Designing a minibinder against a MarR family regulator

The target was a MarR family winged helix-turn-helix transcriptional regulator from Tepidibacter.

Target sequence: MKLEESLLEMEEYIHKKYKNHIEKIMSNQEFSRFSINHMYYLEYIYTLNNPTFSQLAHALNVSKPSVTAMIKRLTDKGYVKKLNSEQDKREFHIYLTDRGKEILDAELEIYKSFADKISECLSEDEMKLFSSLVLKITSKIKKENTMEVIECN

Starting binder sequence: RRRRRFGDDDEISFDDFLRLYHGPFIVHLILAIAASGSASDDEREKIVRKARRKALDIAYDYLN

Predicted starting complex, target first:
Amino acid sequence: MKLEESLLEMEEYIHKKYKNHIEKIMSNQEFSRFSINHMYYLEYIYTLNNPTFSQLAHALNVSKPSVTAMIKRLTDKGYVKKLNSEQDKREFHIYLTDRGKEILDAELEIYKSFADKISECLSEDEMKLFSSLVLKITSKIKKENTMEVIECN
Amino acid sequence: RRRRRFGDDDEISFDDFLRLYHGPFIVHLILAIAASGSASDDEREKIVRKARRKALDIAYDYLN
Repeated sequence: MKLEESLLEMEEYIHKKYKNHIEKIMSNQEFSRFSINHMYYLEYIYTLNNPTFSQLAHALNVSKPSVTAMIKRLTDKGYVKKLNSEQDKREFHIYLTDRGKEILDAELEIYKSFADKISECLSEDEMKLFSSLVLKITSKIKKENTMEVIECN
Repeated sequence: RRRRRFGDDDEISFDDFLRLYHGPFIVHLILAIAASGSASDDEREKIVRKARRKALDIAYDYLN
């Protein structure tokens, strides 16, 4: 098998594992209506630690009306909730529900499982060699980028 | 110049996102594993989560 064919098979394997795992958590109907923007908002709500609408709009670089519309949809789906601040009742903070956390964590678990699988497939020496090759490639790319930055500036 | 609208048929399906997202994420995940050879389980999880976030940011920026 050629290297490029092997890489495509690895990608298909990951895609299958991902889809099979998600289908255990979501019905086919829920999954078909789930989008990248849904996942992106859930990740940023987690990362920003219960943001306001304005904080989320700023972090995502989108309009506040766009955030309001998406948060309404995520709330209707049961993935998020908004709660008033005790200090300012006009200020809402956005929280993940248990369901929203479950979806976010399930997606992460697939990648952790794949990382574990790679570690099982390679010896420690093979991991070190792979690491050294990646670092070598990165070092050459950094040298090229540094030279380009100096010439442009 | 056709702009997609929220709430209808204009968002990329999660299945299509998985195909776009997995490429960059797989690369970052492999790099994270290579870098984490001596890392504790807790540090390894932080690396994986960081790699996923970066790959998601790349995919979102590409699509918007």

Every structure described here, and every gain, loss or tie, was a computational estimate rather than a measurement.

Mutant 1. The substitutions H22N, F25M and R52K scored level with the starting design. They replaced two rings in the binder's first helix and exchanged one basic residue for another in its second. Neither sequence could be placed reliably on the target, and the start remained the working design.

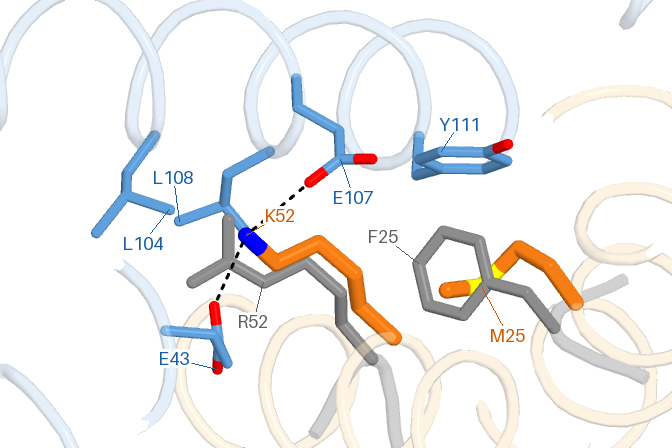
Binder substitutions R52K and F25M, with old side chains in gray, new ones in orange, and target residues including E43, E107 and Y111 in blue. Here and below, any dashes link polar atoms that lie close in one sampled model; only those that persist from model to model count as bonds in the text.

Mutant 2. L18Y, F25L and L29I made no appreciable difference to the prediction. Reshaping these hydrophobic positions in the first helix left the binding mode undefined, and the set was dropped.

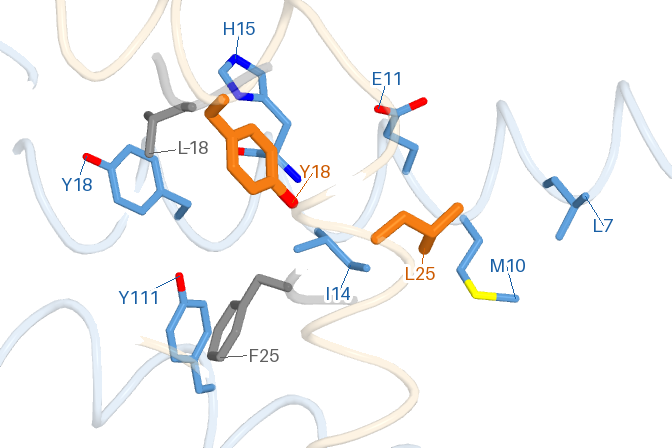
L18Y and F25L, shown with target I14, H15, Y18 and Y111.

Mutant 3. E11D, H22N and F25M came out even with the working design and were not kept. A shorter acidic loop residue, added to the earlier first-helix pair, still gave no dependable placement.

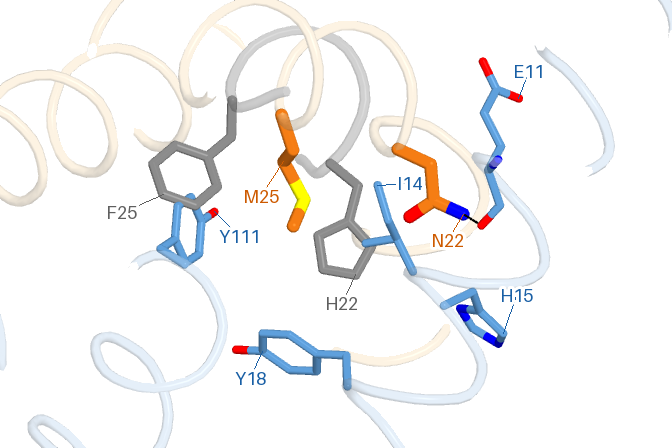
H22N and F25M, shown with target E11, I14, H15 and Y111.

Mutant 4. With F14K and F25P, the prediction was essentially unchanged, and neither was adopted. Both removed aromatic rings from the first helix, and proline tends to disrupt helices, but there was no well-defined interface to lose.

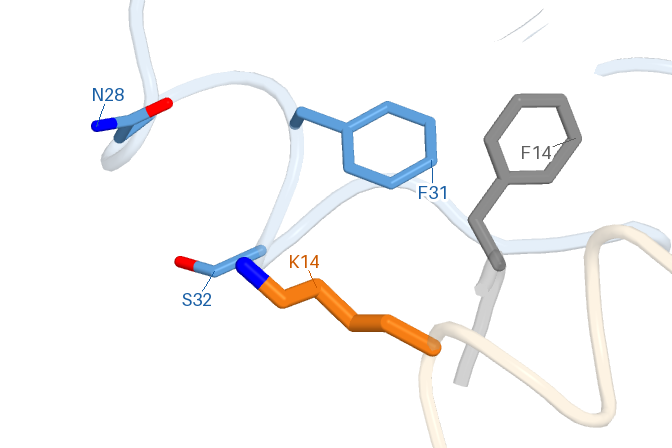
F14K with target N28, F31 and S32, the old binder overlaid on the new pose.

Mutant 5. F6W, S13F and F14W scored about the same as the working design. Contacts did emerge: W14, in the first helix, lay against target F31, F34, I36 and M39, hydrogen-bonded to target Y18 and paired its backbone with that of target F34. In the binder's preceding loop, F13 met target R33, while W6 found no lasting partner. These contacts did not explain the tie, and the start was retained.

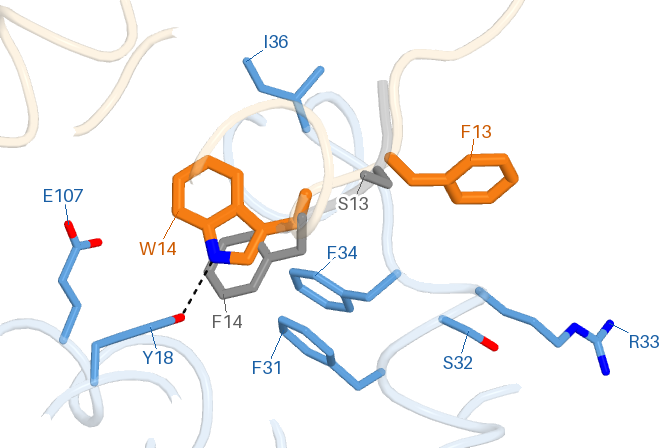
F14W and S13F, shown with target Y18, F31, R33, F34 and I36.

Mutant 6. F6Y, R19K and R49V brought neither a predicted gain nor a loss. The substitutions, in a loop, the first helix and the second helix respectively, left the binder's position uncertain and were discarded.

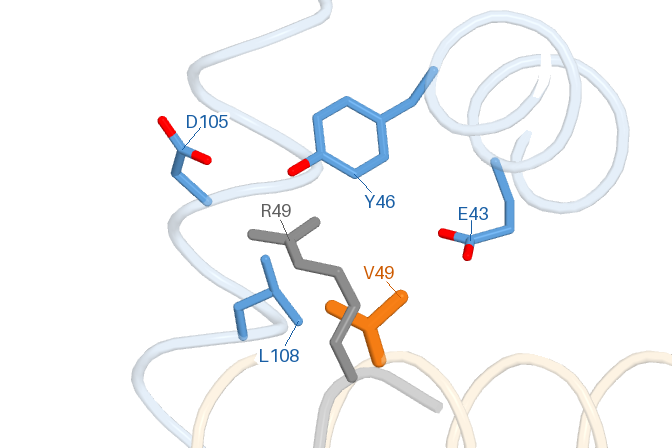
R49V, shown with target E43, Y46, D105 and L108.

Mutant 7. A34L, E45F and L63W tied with the working design, which stayed in place. Extra hydrophobic bulk on both helices produced no credible docking arrangement.

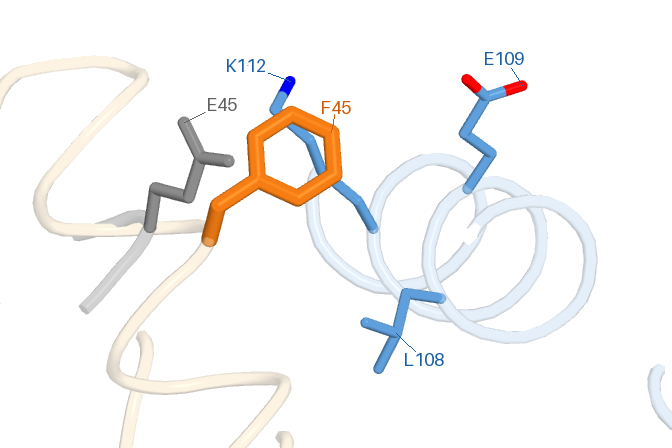
E45F, shown with target L108, E109 and K112.

Mutant 8. I33L, E45R and R52K gave a large predicted gain. The binder now had a defined placement, with L33 of its first helix against target A115 and I118. On its second helix, R45 lay along target L108 and K112, while K52 contacted target Y111 and formed salt bridges with target E43 and E107. Leucine plausibly suited the nonpolar patch and lysine the acidic pair. However, R52K had brought no gain in mutant 1, and no substitution was tested alone. All three entered the working design.

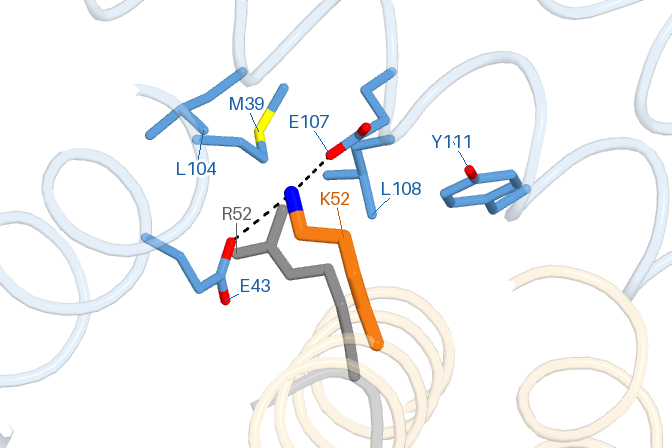
R52K, shown with target E43, E107, L108 and Y111.

Mutant 9. F25R, R45K and Y60F scored far below the working design. In the first helix, F25 had rested on target Y111, whereas R25 held no consistent contact. In the second, K45 traded target L108 and K112 for a salt bridge with target E109, and F60 reached target N37 and V62 as well as Y40. The whole binder shifted, gaining backbone hydrogen bonds to target F34 and I36 but pulling its H22 off target I14 and H15. A charge at a nonpolar contact may have caused the move. The set was rejected.

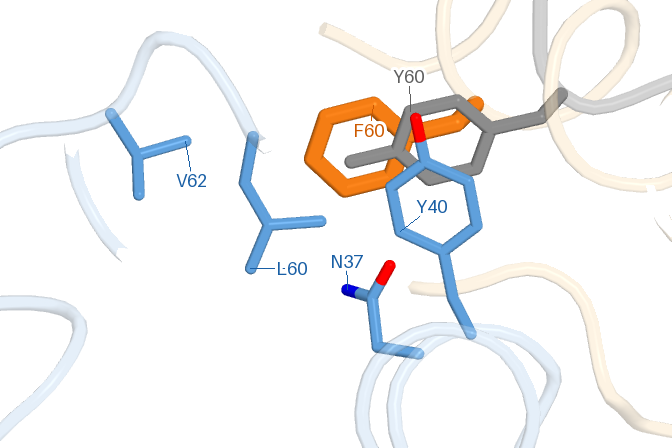
Y60F, shown with target N37, Y40, L60 and V62.

Mutant 10. R19S, I30Y and L33N came out far behind in the prediction and were dropped. The binder could no longer be placed with confidence. In its first helix, R19 had formed a salt bridge with target E12, I30 had contacted target F130, and L33 had covered target A115 and I118. Removing the charge while bringing polar groups to a hydrophobic surface probably undermined these contacts.

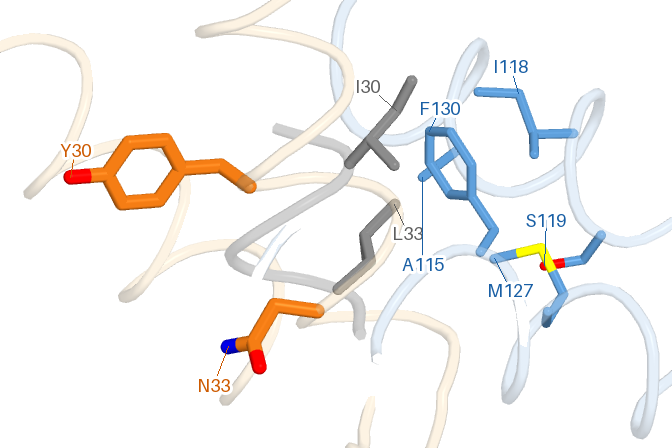
L33N and I30Y, shown with target A115, I118 and F130.

Mutant 11. L18F and R53Y produced a large predicted loss. Again the binding mode became uncertain. L18, in the first helix, had sat against target Y18, and R53, in the second, had contacted target Y44 and hydrogen-bonded to target T47. Rigid rings may have fitted poorly at either site, and neither was kept.

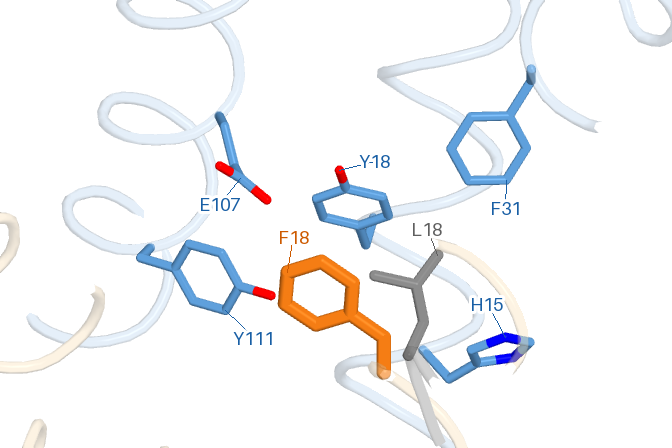
L18F, shown with target H15, Y18 and F31.

Mutant 12. F17Q and R44T scored far above the working design. In the first helix, F17 had simply leaned on target I36, while Q17 contacted both S35 and I36 and hydrogen-bonded to the latter's backbone. In the second, T44 gave up arginine's contact with target A115 and salt bridge with target D116, but still touched target K112 without placing a positive charge beside it. Binder F14 also gained target Y18, and binder Y21 gained target I36 and M39. The new hydrogen bond and reduced repulsion could both have helped, and the pair was carried forward.

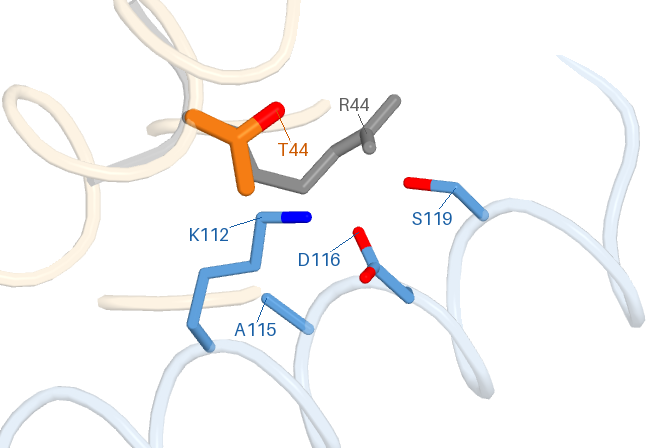
R44T, shown with target K112, A115, D116 and S119.

Mutant 13. L18V, H22W and G37K led to a large predicted loss. L18 had nestled against target H15, Y18 and F31, whereas the shorter valine only grazed the target. Further along the first helix, W22 kept histidine's neighbors and added target E11, but hydrogen-bonded to target H15 instead of Y111. Loop residue K37 reached target E124. Looser packing at binder position 18 was a plausible cause, though not an isolated one, and the working design stood.

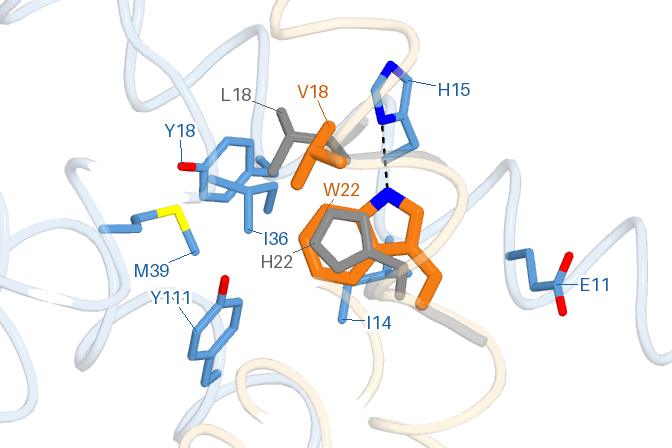
H22W and L18V, shown with target I14, H15, Y18 and Y111.

Mutant 14. F25M, I30L and Y60F came out level in the prediction and were not adopted. Each position kept its partners: target Y111 for M25, target I118 and F130 for L30, and target N37, Y40 and V62 for F60. These sites seemed to tolerate hydrophobic side chains of similar size.

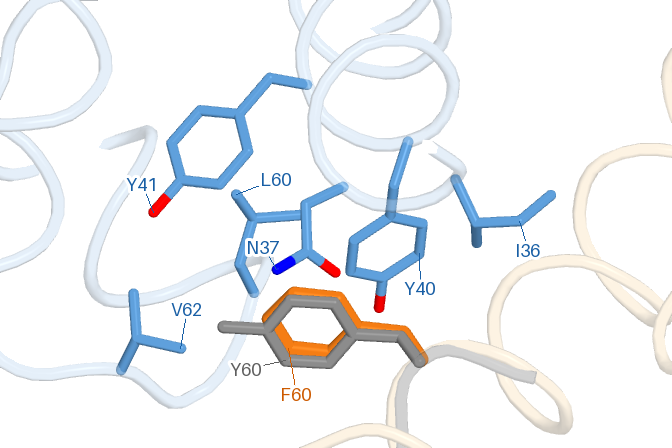
Y60F, shown with target N37, Y40, Y41 and V62.

Mutant 15. With L29A, D41T and A59V, the binder scored far below the working design. L29, in the first helix, had spanned target F114, A115 and I118, but alanine scarcely reached I118. In the second helix, T41 lost aspartate's salt bridge with target K112, while V59 made fuller contact with target I36. The lost packing and charge pairing probably outweighed that addition, and all three were discarded.

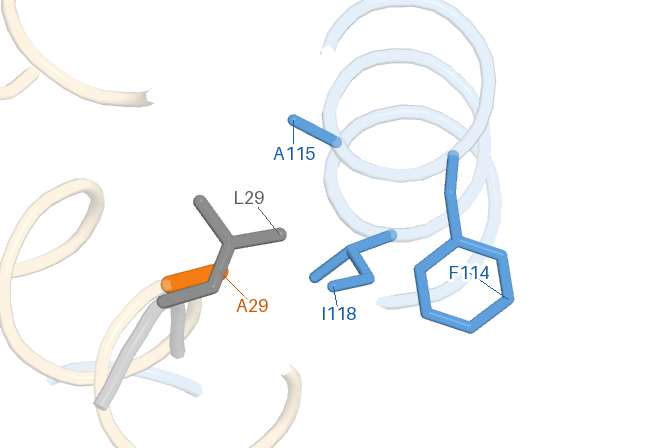
L29A, shown with target F114, A115 and I118.

Mutant 16. H22N, D57K and Y60F came out ahead in the prediction. In the first helix, N22 lost histidine's contacts with target Y18 and Y111, but touched target E11 and I14 and hydrogen-bonded to target H15. In the second, K57 lay against target Y40, replacing aspartate's hydrogen bonds to target Y40 and Y44, and F60 kept tyrosine's partners. The contacts did not clearly explain the gain. Only D57K was untried before, but the others had appeared in different combinations, so it could not take sole credit. All three joined the working design.

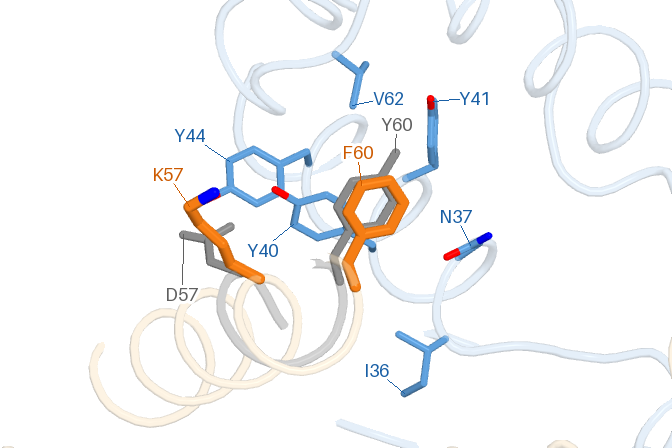
Y60F and D57K, shown with target N37, Y40, Y44 and V62.

Mutant 17. G23L and L29I, both in the first helix, scored on a par with the working design. L23 made fuller contact with target E11, which also gained a salt bridge from binder R19. Meanwhile I29 held target F114 and A115 but lost I118, and binder N22 lost its hydrogen bond to target H15. These changes may have offset each other, and neither substitution was kept.

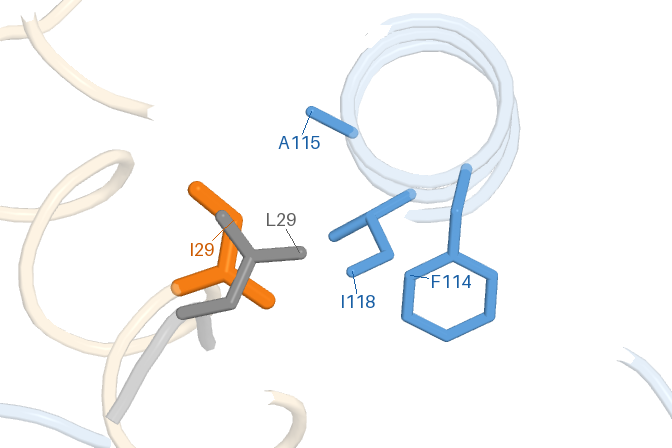
L29I, shown with target F114, A115 and I118.

The best design overall was mutant 16, which carried F17Q, H22N, I33L, R44T, E45R, R52K, D57K and Y60F. It scored far above the start and had a confidently predicted interface.

Final binder sequence: RRRRRFGDDDEISFDDQLRLYNGPFIVHLILALAASGSASDDETRKIVRKAKRKALKIAFDYLN

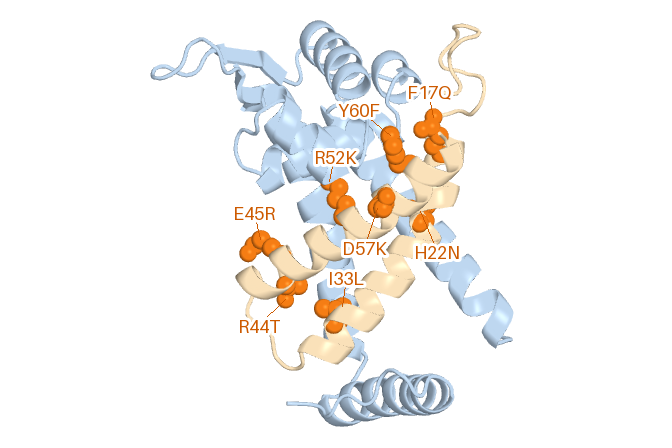
The whole final complex, with the target in pale blue, the binder in pale orange and side chains that differ from the start as orange spheres.

Against this target, the predictions favored hydrophobic contacts along both binder helices. On the first, aliphatic I26, L29, I30, L31 and L33 covered the target patch of F114, A115, I118, F130 and V134, while binder F14, L18, Y21 and F25 met target Y18, F31, M39 and Y111. On the second, L56 and F60 covered the surface around target Y40. Because substitutions came in groups, preferences at single positions remained inferences.

Around these contacts, the favored designs matched polar groups to the target. Binder Q17 hydrogen-bonded to the backbone of target I36, and binder N22 to target H15. Basic R19 faced target E12, and basic R49, K52 and R53 gathered around target E43, with K52 also reaching target E107. Acidic D15 paired with target K19, and target K112 was met by acidic D41 and small, neutral T44, although binder R45 was tolerated nearby.

The predictions allowed conservative hydrophobic exchanges at binder positions 25, 29, 30 and 60. They disfavored combinations that shortened binder L18 or L29, put aromatic rings at 18 and 53, placed charged or polar residues at 25 or 33, or removed the charges at 19 or 41.